The target was the twitching motility protein PilT, with the sequence: MVIVALDTNALMVPVELEIRIFEELELLLPSPEFVIPEPVLQELSSLKHGKGVASRAARVGLDLAKMRCKIIKTENAAADESFLELSYTSQIDYVVTNDLSLRDRLLGTGIPVVGVRGQNTLHIMEP

The starting design was a 69-residue minibinder with the sequence: NKEEAFLKIKEIASNFKRELKKLGNAEFLYVIVERSEDDDYVTWNITFYYLYDGKPKSSKAALRFRKKQ

Computed backbone of the complex, before any changes:
């Protein structure tokens, strides 16, 4: 069993790329359990109030977070910093993100990162 | 199964890093792991990225498991 944290954009992937992110993660990783830090929940809540595709993706992402993820409180209120906090405190094993800056910082803490590459497939990058 | 694959991937990666260190002019960067599946097999594709004499290089391995049995 591994603990997998998803960033805001990863939760919006099912609408934007038509990928079943949780089902694909279950194929890729050994017995994943999904979590999100509370700042990510707040970001989704904020994005859902707009118009267009991004707002619809955020609404779906928020519903998926409530159905599939545990919410973890963090001391940091910023989403990126909350992932780093969870890594440093050994509460997560993987982070799902395509944000290159967050990815590089997380790899620097010694944990692998899952991203979407090329042909809309999930790939694990391990330091 | 996935647990067996991850143990083997960890072993392969550890061995690769050890062999690179012996070269003296190589530096491990990261590994990319990717899963694919057809009707008969699950395949785990592994790509090692490293520097050799300061130049980027890659090397590939694969683990393949039969689905039926």
């Amino acid at each position: 069993m591994v603990i997998v944290a998803l960033d805001t954009n990863a939760l919006m992937v099912p609408v934007e790329l038509e990928i079943r992110i949780f089902e694909e993660l279950e194929l890729l990783l050994p017995s994943p359990e999904f979590v999100i830090p509370e700042p990510v929940l707040q970001e989704l809540s904020s994005l859902k109030h707009g118009k267009g595709v991004a707002s619809r993706a955020a609404r779906v992402g928020l519903d998926l977070a409530k159905m599939r993820c545990k919410i973890i409180k963090t001391e940091n209120a910023a989403a990126d910093e909350s992932f780093l906090e969870l890594s440093y405190t050994s509460q997560i094993d993987y982070v799902v993100t395509n944000d290159l800056s967050l990815r590089d910082r997380l790899l620097g803490t010694g944990i692998p990162v899952v991203g979407v590459r090329g042909q809309n497939t999930l790939h694990i990058m391990e330091p | 199964n996935k647990e067996e694959a991850f143990l083997k991937i960890k072993e392969i990666a550890s061995n690769f890093k050890r062999e690179l260190k012996k070269l003296g002019n190589a530096e491990f960067l990261y590994v990319i792991v990717e899963r694919s599946e057809d009707d008969d097999y699950v395949t785990w594709n592994i790509t090692f990225y490293y520097l050799y004499d300061g130049k980027p290089k890659s090397s590939k391995a694969a683990l393949r498991f039969r689905k039926k049995q």

The site comprised two segments of PilT: a helix end and the following loop, from Glu26 to Ser31, and the C-terminal strand, from Leu122 to Glu126, together with Pro127 and nearby Tyr94. The binder's first strand paired with the target's C-terminal strand through backbone hydrogen bonds, while its first helix, Arg35 and Trp44 lay against the other segment. All structures and binding outcomes described here were computed, and none was measured.

Trial 1 changed valine 33 to serine in the binder's first strand. Val33 had packed against target Ile124 and paired with it backbone to backbone. The substitution was predicted to impair binding severely, and the variant could not be placed on the target with confidence. Serine is small, polar and less inclined to form a strand, so both packing and pairing probably suffered.

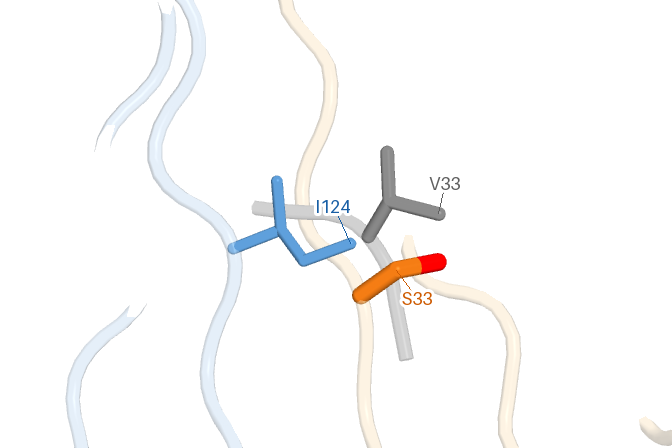
Valine 33 to serine is shown beside target Ile124, with the old side chain in gray, the new one in orange and the target in blue. In every panel, a dashed line is a polar contact in that particular model; the text counts only contacts that most of the models share.

In trial 2, arginine 35 was changed to alanine. Binder Arg35 had hydrogen-bonded to the backbone of target Leu27 and rested against Leu27 and Leu28. The result was a large predicted loss, with no reliable bound arrangement. A methyl group presumably could replace neither the polar tip of arginine nor the long stem that covered the leucines.

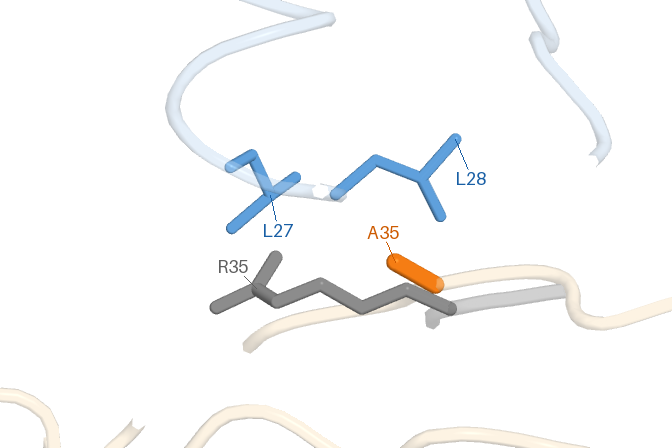
Arginine 35 to alanine is shown with target Leu27 and Leu28.

Trial 3 changed phenylalanine 6 to methionine in the binder's first helix, where the ring had contacted target Leu28, Leu29, Pro30 and Ile124. The variant came out behind in the prediction. Met6 only grazed target Leu28, Leu29, Tyr94 and Ile124, suggesting that a flexible side chain engaged this patch poorly despite being hydrophobic.

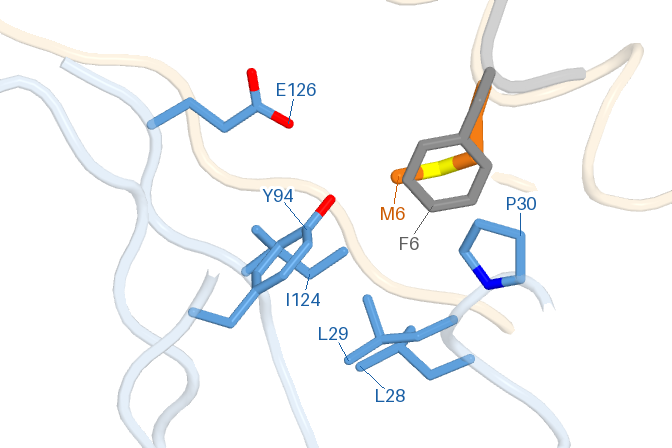
Phenylalanine 6 to methionine is shown among target Leu28, Leu29, Pro30, Tyr94 and Ile124.

Trial 4 changed valine 31 to histidine. In the binder's first strand, Val31 had paired with the backbone of target Glu126 and packed against that residue. The calculation disfavored the substitution. His31 kept both interactions, but binder Phe28 lost its contact with target Pro127, and binder Arg35 its hydrogen bond to target Leu27. The larger side chain may have shifted the seating of the strand.

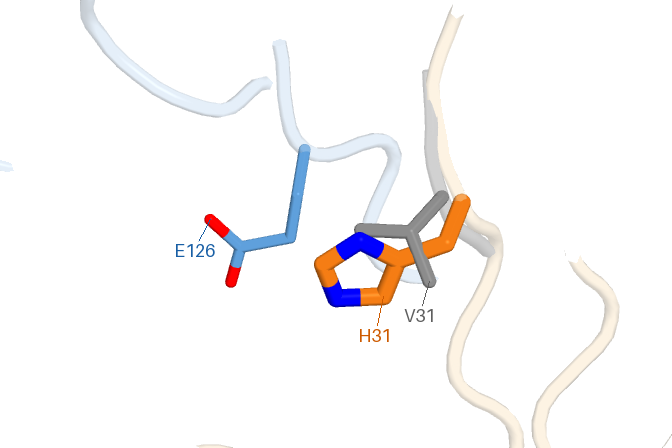
Valine 31 to histidine is shown next to target Glu126.

Trial 5 combined glutamate 3 to leucine, isoleucine 32 to threonine and glutamate 34 to arginine. Glu3, in the binder's helix, had only brushed target Pro30. On the first strand, Ile32 had lain against target His123 and Met125, and Glu34 against His123. The combination fell far behind in the prediction and gave no dependable model of the complex. Reduced hydrophobic contact at position 32 and charge reversal at 34 were plausible causes, but this trial could not separate the substitutions.

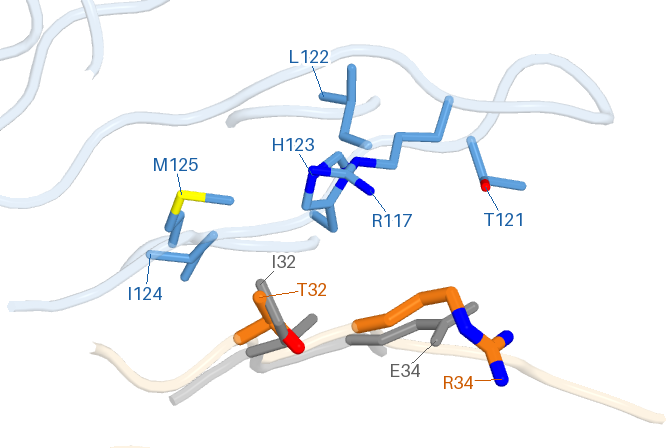
Isoleucine 32 to threonine and glutamate 34 to arginine are shown with target Arg117 and Thr121 through Met125.

Trial 6 changed tryptophan 44 to tyrosine in the binder's second strand, where the indole had rested on target Leu28. This was predicted to impair binding. Tyr44 made only marginal contact with Leu28, probably because its single ring covered less of the leucine.

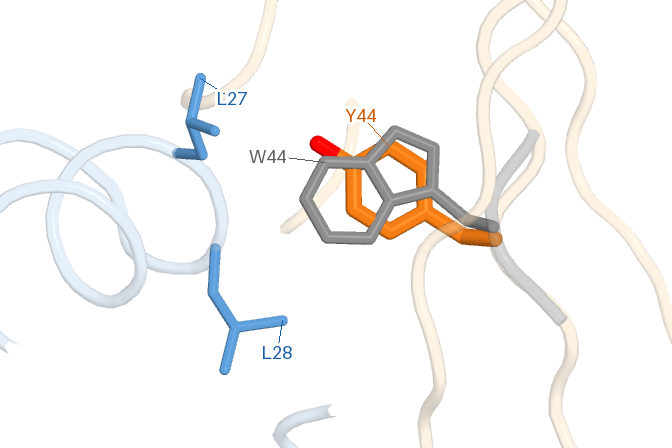
Tryptophan 44 to tyrosine is shown near target Leu27 and Leu28.

Trial 7 tested glutamate 34 to arginine alone, replacing a binder residue that had contacted target His123. The calculation strongly disfavored it. Arg34 still touched His123, but its positive charge lay close to target Arg117. Repulsion between the arginines was a likely cause and could also have contributed in trial 5.

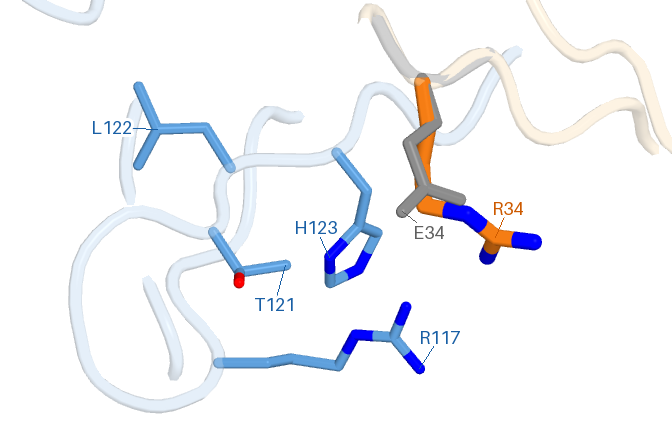
Glutamate 34 to arginine is shown with target Arg117, Thr121, Leu122 and His123.

In trial 8, glutamate 34 was changed to glycine, removing the binder side chain that had lain against target His123. A large predicted loss followed, and the binder's position became uncertain. Because glycine adds no positive charge, the glutamate itself appeared to be useful, although greater backbone flexibility may also have unsettled the strand.

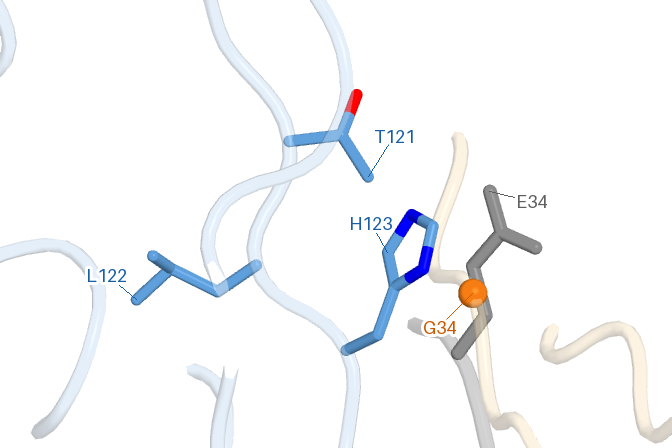
Glutamate 34 to glycine is shown beside target Thr121, Leu122 and His123.

Trial 9 changed tyrosine 30 to arginine in the binder's first strand, where the ring had covered target Met125. Binding was predicted to be greatly impaired, and no convincing complex emerged. Aromatic rings pack well against methionine, and a flexible, charged side chain was probably a poor substitute.

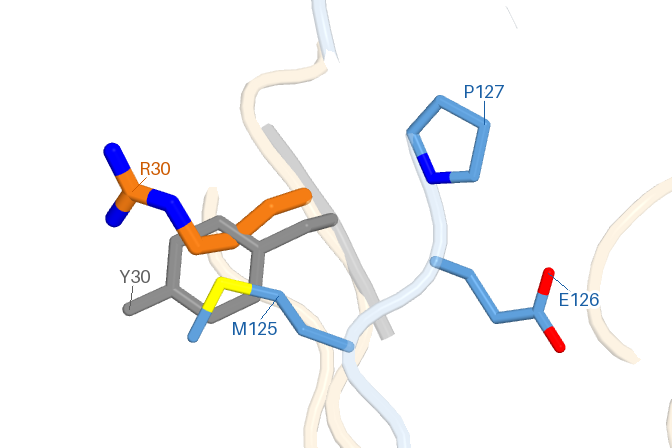
Tyrosine 30 to arginine is shown with target Met125, Glu126 and Pro127.

Trial 10 changed isoleucine 32 to arginine. Binder Ile32 had spanned target His123 and Met125. In the prediction, the variant came out far behind the starting design, which was still the running best. Its placement was too uncertain to assign contacts, but the exchange of a branched hydrophobic side chain for a long cation plausibly disrupted packing between the strands.

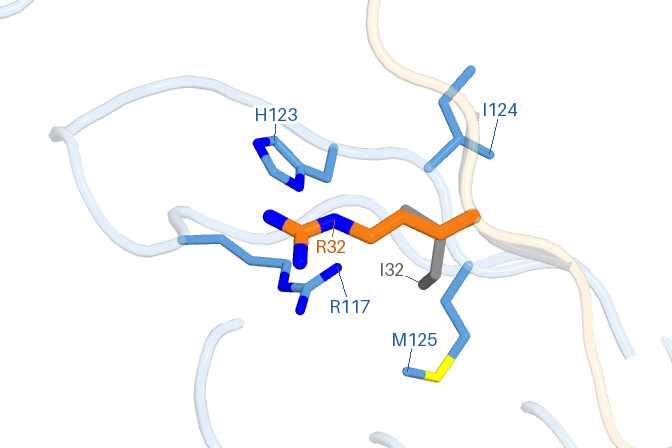
Isoleucine 32 to arginine is shown laid onto the earlier design's pose, with target Arg117, His123, Ile124 and Met125.

Trial 11 changed lysine 2 to glutamine in the binder's first helix. Lys2 had hydrogen-bonded to the backbone of target Glu26 and Leu29 and packed against Leu29 and Pro30. The substitution was predicted to improve binding and was carried forward in a new running best. Gln2 bonded to the backbone of target Glu26 and Leu27, and added packing against Leu27 to that against Leu29 and Pro30. Its shorter, neutral amide may have better matched the backbone carbonyls typically exposed at a helix end.

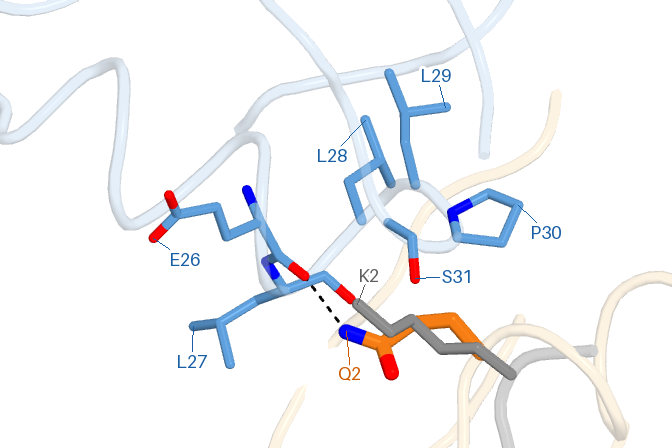
Lysine 2 to glutamine is shown against target Glu26 through Ser31.

Trial 12 changed glutamate 34 to isoleucine. In the running best, binder Glu34 touched target His123 and also formed a salt bridge with target Arg117. The predicted loss was large. Ile34 preserved the His123 contact but could not form the salt bridge. Since isoleucine suits strands well, removal of the negative charge was the simplest explanation common to the arginine, glycine and isoleucine variants.

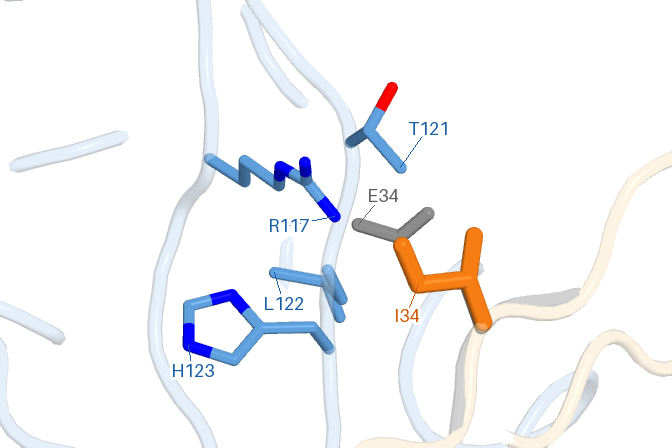
Glutamate 34 to isoleucine is shown with target Arg117, Thr121, Leu122 and His123.

Trial 13 changed tyrosine 49 to histidine in the binder's second strand, at a position without persistent target contact. The variant came out ahead in the prediction and became the running best, now carrying Gln2 and His49. The histidine made no lasting contact with PilT either, so the contacts did not explain the gain.

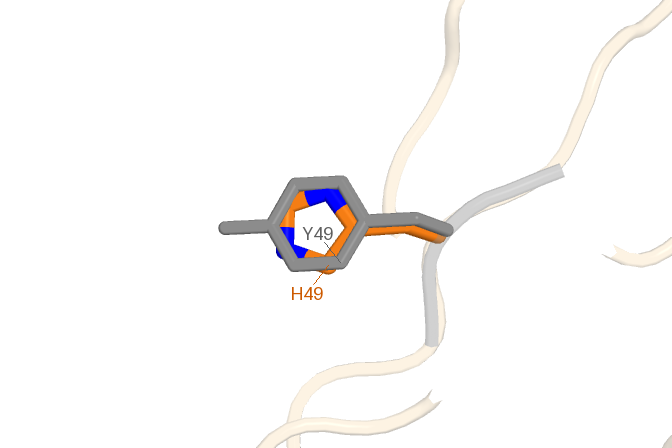
Tyrosine 49 to histidine is shown with no target residue close enough to be drawn.

Trial 14 combined valine 31 to lysine, isoleucine 32 to tyrosine and tryptophan 44 to tyrosine. Binder Val31 had engaged target Glu126, Ile32 had covered target His123 and Met125, and Trp44 had rested on target Leu28. The set was heavily disfavored by the calculation. Lys31 kept the contacts of valine and added a salt bridge to Glu126, and Tyr32 retained both packing partners. However, Tyr44 only skimmed target Leu27 instead of covering Leu28, and binder Phe28 parted from target Pro127. Tyr44 probably contributed, given trial 6, but the individual shares were unresolved. The new salt bridge did not rescue the combination.

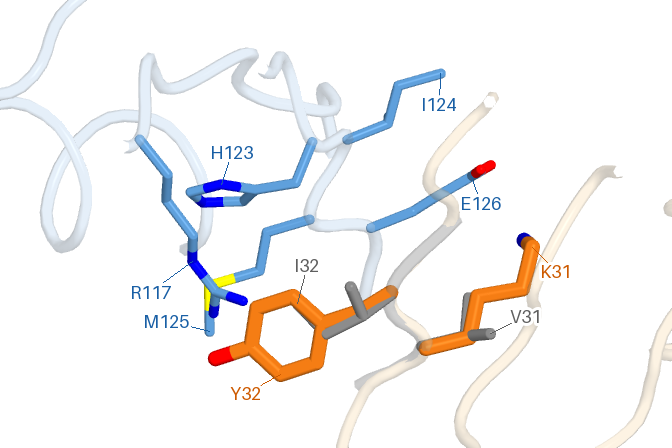
Isoleucine 32 to tyrosine and valine 31 to lysine are shown with target Arg117 and His123 through Glu126.

In trial 15, valine 31 was changed to alanine, at the binder position that both paired with and packed against target Glu126. Predicted binding was essentially unchanged, and the running best kept valine. Ala31 preserved the backbone hydrogen bonding without the packing, which suggested that this position contributed mainly through its backbone.

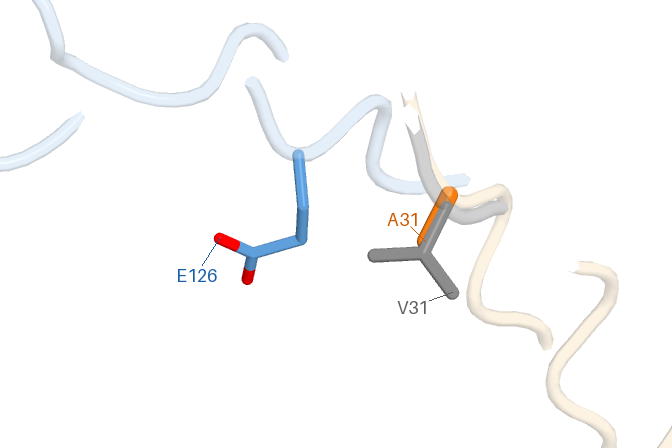
Valine 31 to alanine is shown next to target Glu126.

Trial 16 changed valine 33 to histidine, where the binder had made backbone and packing contacts with target Ile124. The substitution produced a large predicted loss. His33 maintained those contacts and also reached target Glu126, but binder Gln2 no longer packed against target Leu27. Together with the serine result, this suggested a need for a compact, hydrophobic, strand-favoring residue.

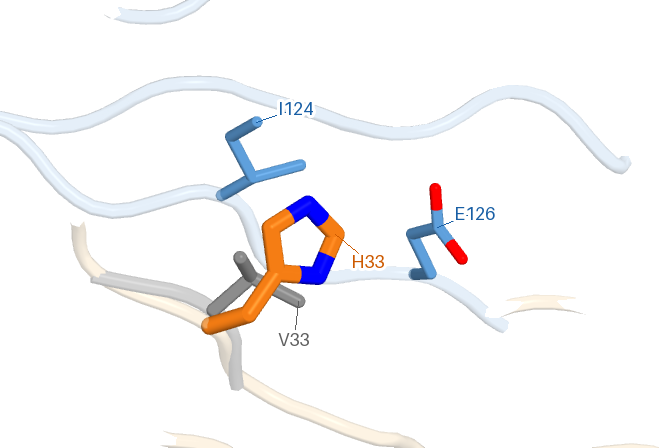
Valine 33 to histidine is shown with target Ile124 and Glu126.

Trial 17 combined phenylalanine 6 to histidine, asparagine 25 to glycine and valine 31 to alanine. In the running best, binder Phe6 contacted target Leu29, Pro30 and Ile124, Asn25 lay in a binder loop without sustained target contact, and Val31 paired with and packed against target Glu126. The calculation favored the combination, and all three substitutions were kept. His6 hydrogen-bonded to the backbone of target Leu28 and retained the packing against Pro30, though not against Leu29 or Ile124. Gly25 gained no regular contact, and Ala31 kept only the backbone pairing. Since Ala31 alone had been neutral, the predicted gain may have come from the His6 hydrogen bond, easier turning of the loop at Gly25, or both, but neither substitution was tested alone.

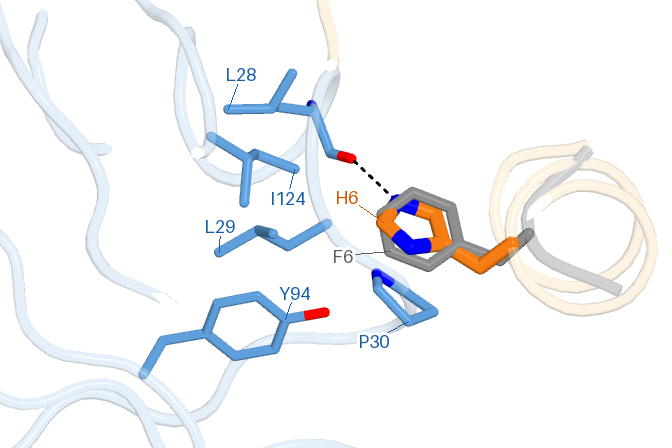
Phenylalanine 6 to histidine is shown among target Leu28, Leu29, Pro30, Tyr94 and Ile124.

The design from trial 17 was the best overall, with the sequence: NQEEAHLKIKEIASNFKRELKKLGGAEFLYAIVERSEDDDYVTWNITFHYLYDGKPKSSKAALRFRKKQ

It differed from the start by Gln2, His6, Gly25, Ala31 and His49, and came out far ahead of it in the prediction. Its interface was modelled with confidence and also included packing of binder Glu3 against target Pro30 and a hydrogen bond from binder Lys17 to the backbone of target Pro127.

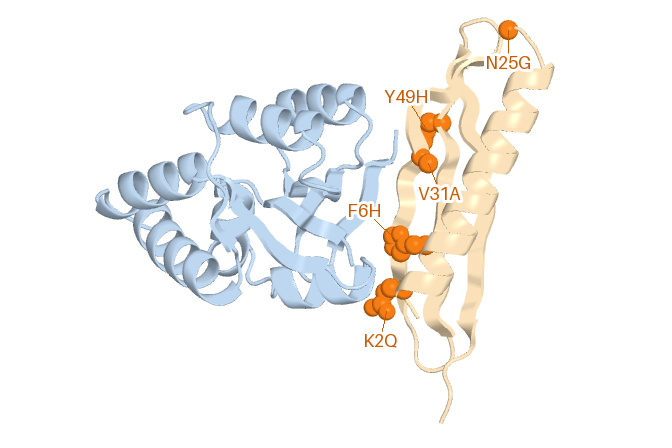
The final complex is shown with the target in pale blue, the binder in pale orange and the side chains that differ from the start as orange spheres.

Overall, the predictions favored a binder that paired with the C-terminal strand of PilT through positions 31 and 33. Position 33 called for a compact hydrophobic side chain against target Ile124, whereas position 31 accepted valine or alanine. Alongside these, the calculation preferred an aromatic ring at 30 over target Met125, a branched hydrophobic residue at 32 across target His123 and Met125, and glutamate at 34 near target Arg117. At the target's helix end, it favored hydrogen bonds to the backbone, supplied by binder Gln2, Arg35 and, within a combination, His6, with the broad ring of Trp44 covering target Leu28. The predictions argued against arginine at binder positions 30, 32 or 34, removal of the acid at 34, serine or histidine at 33, histidine at 31, methionine at 6, and the smaller side chains tried at 35 and 44.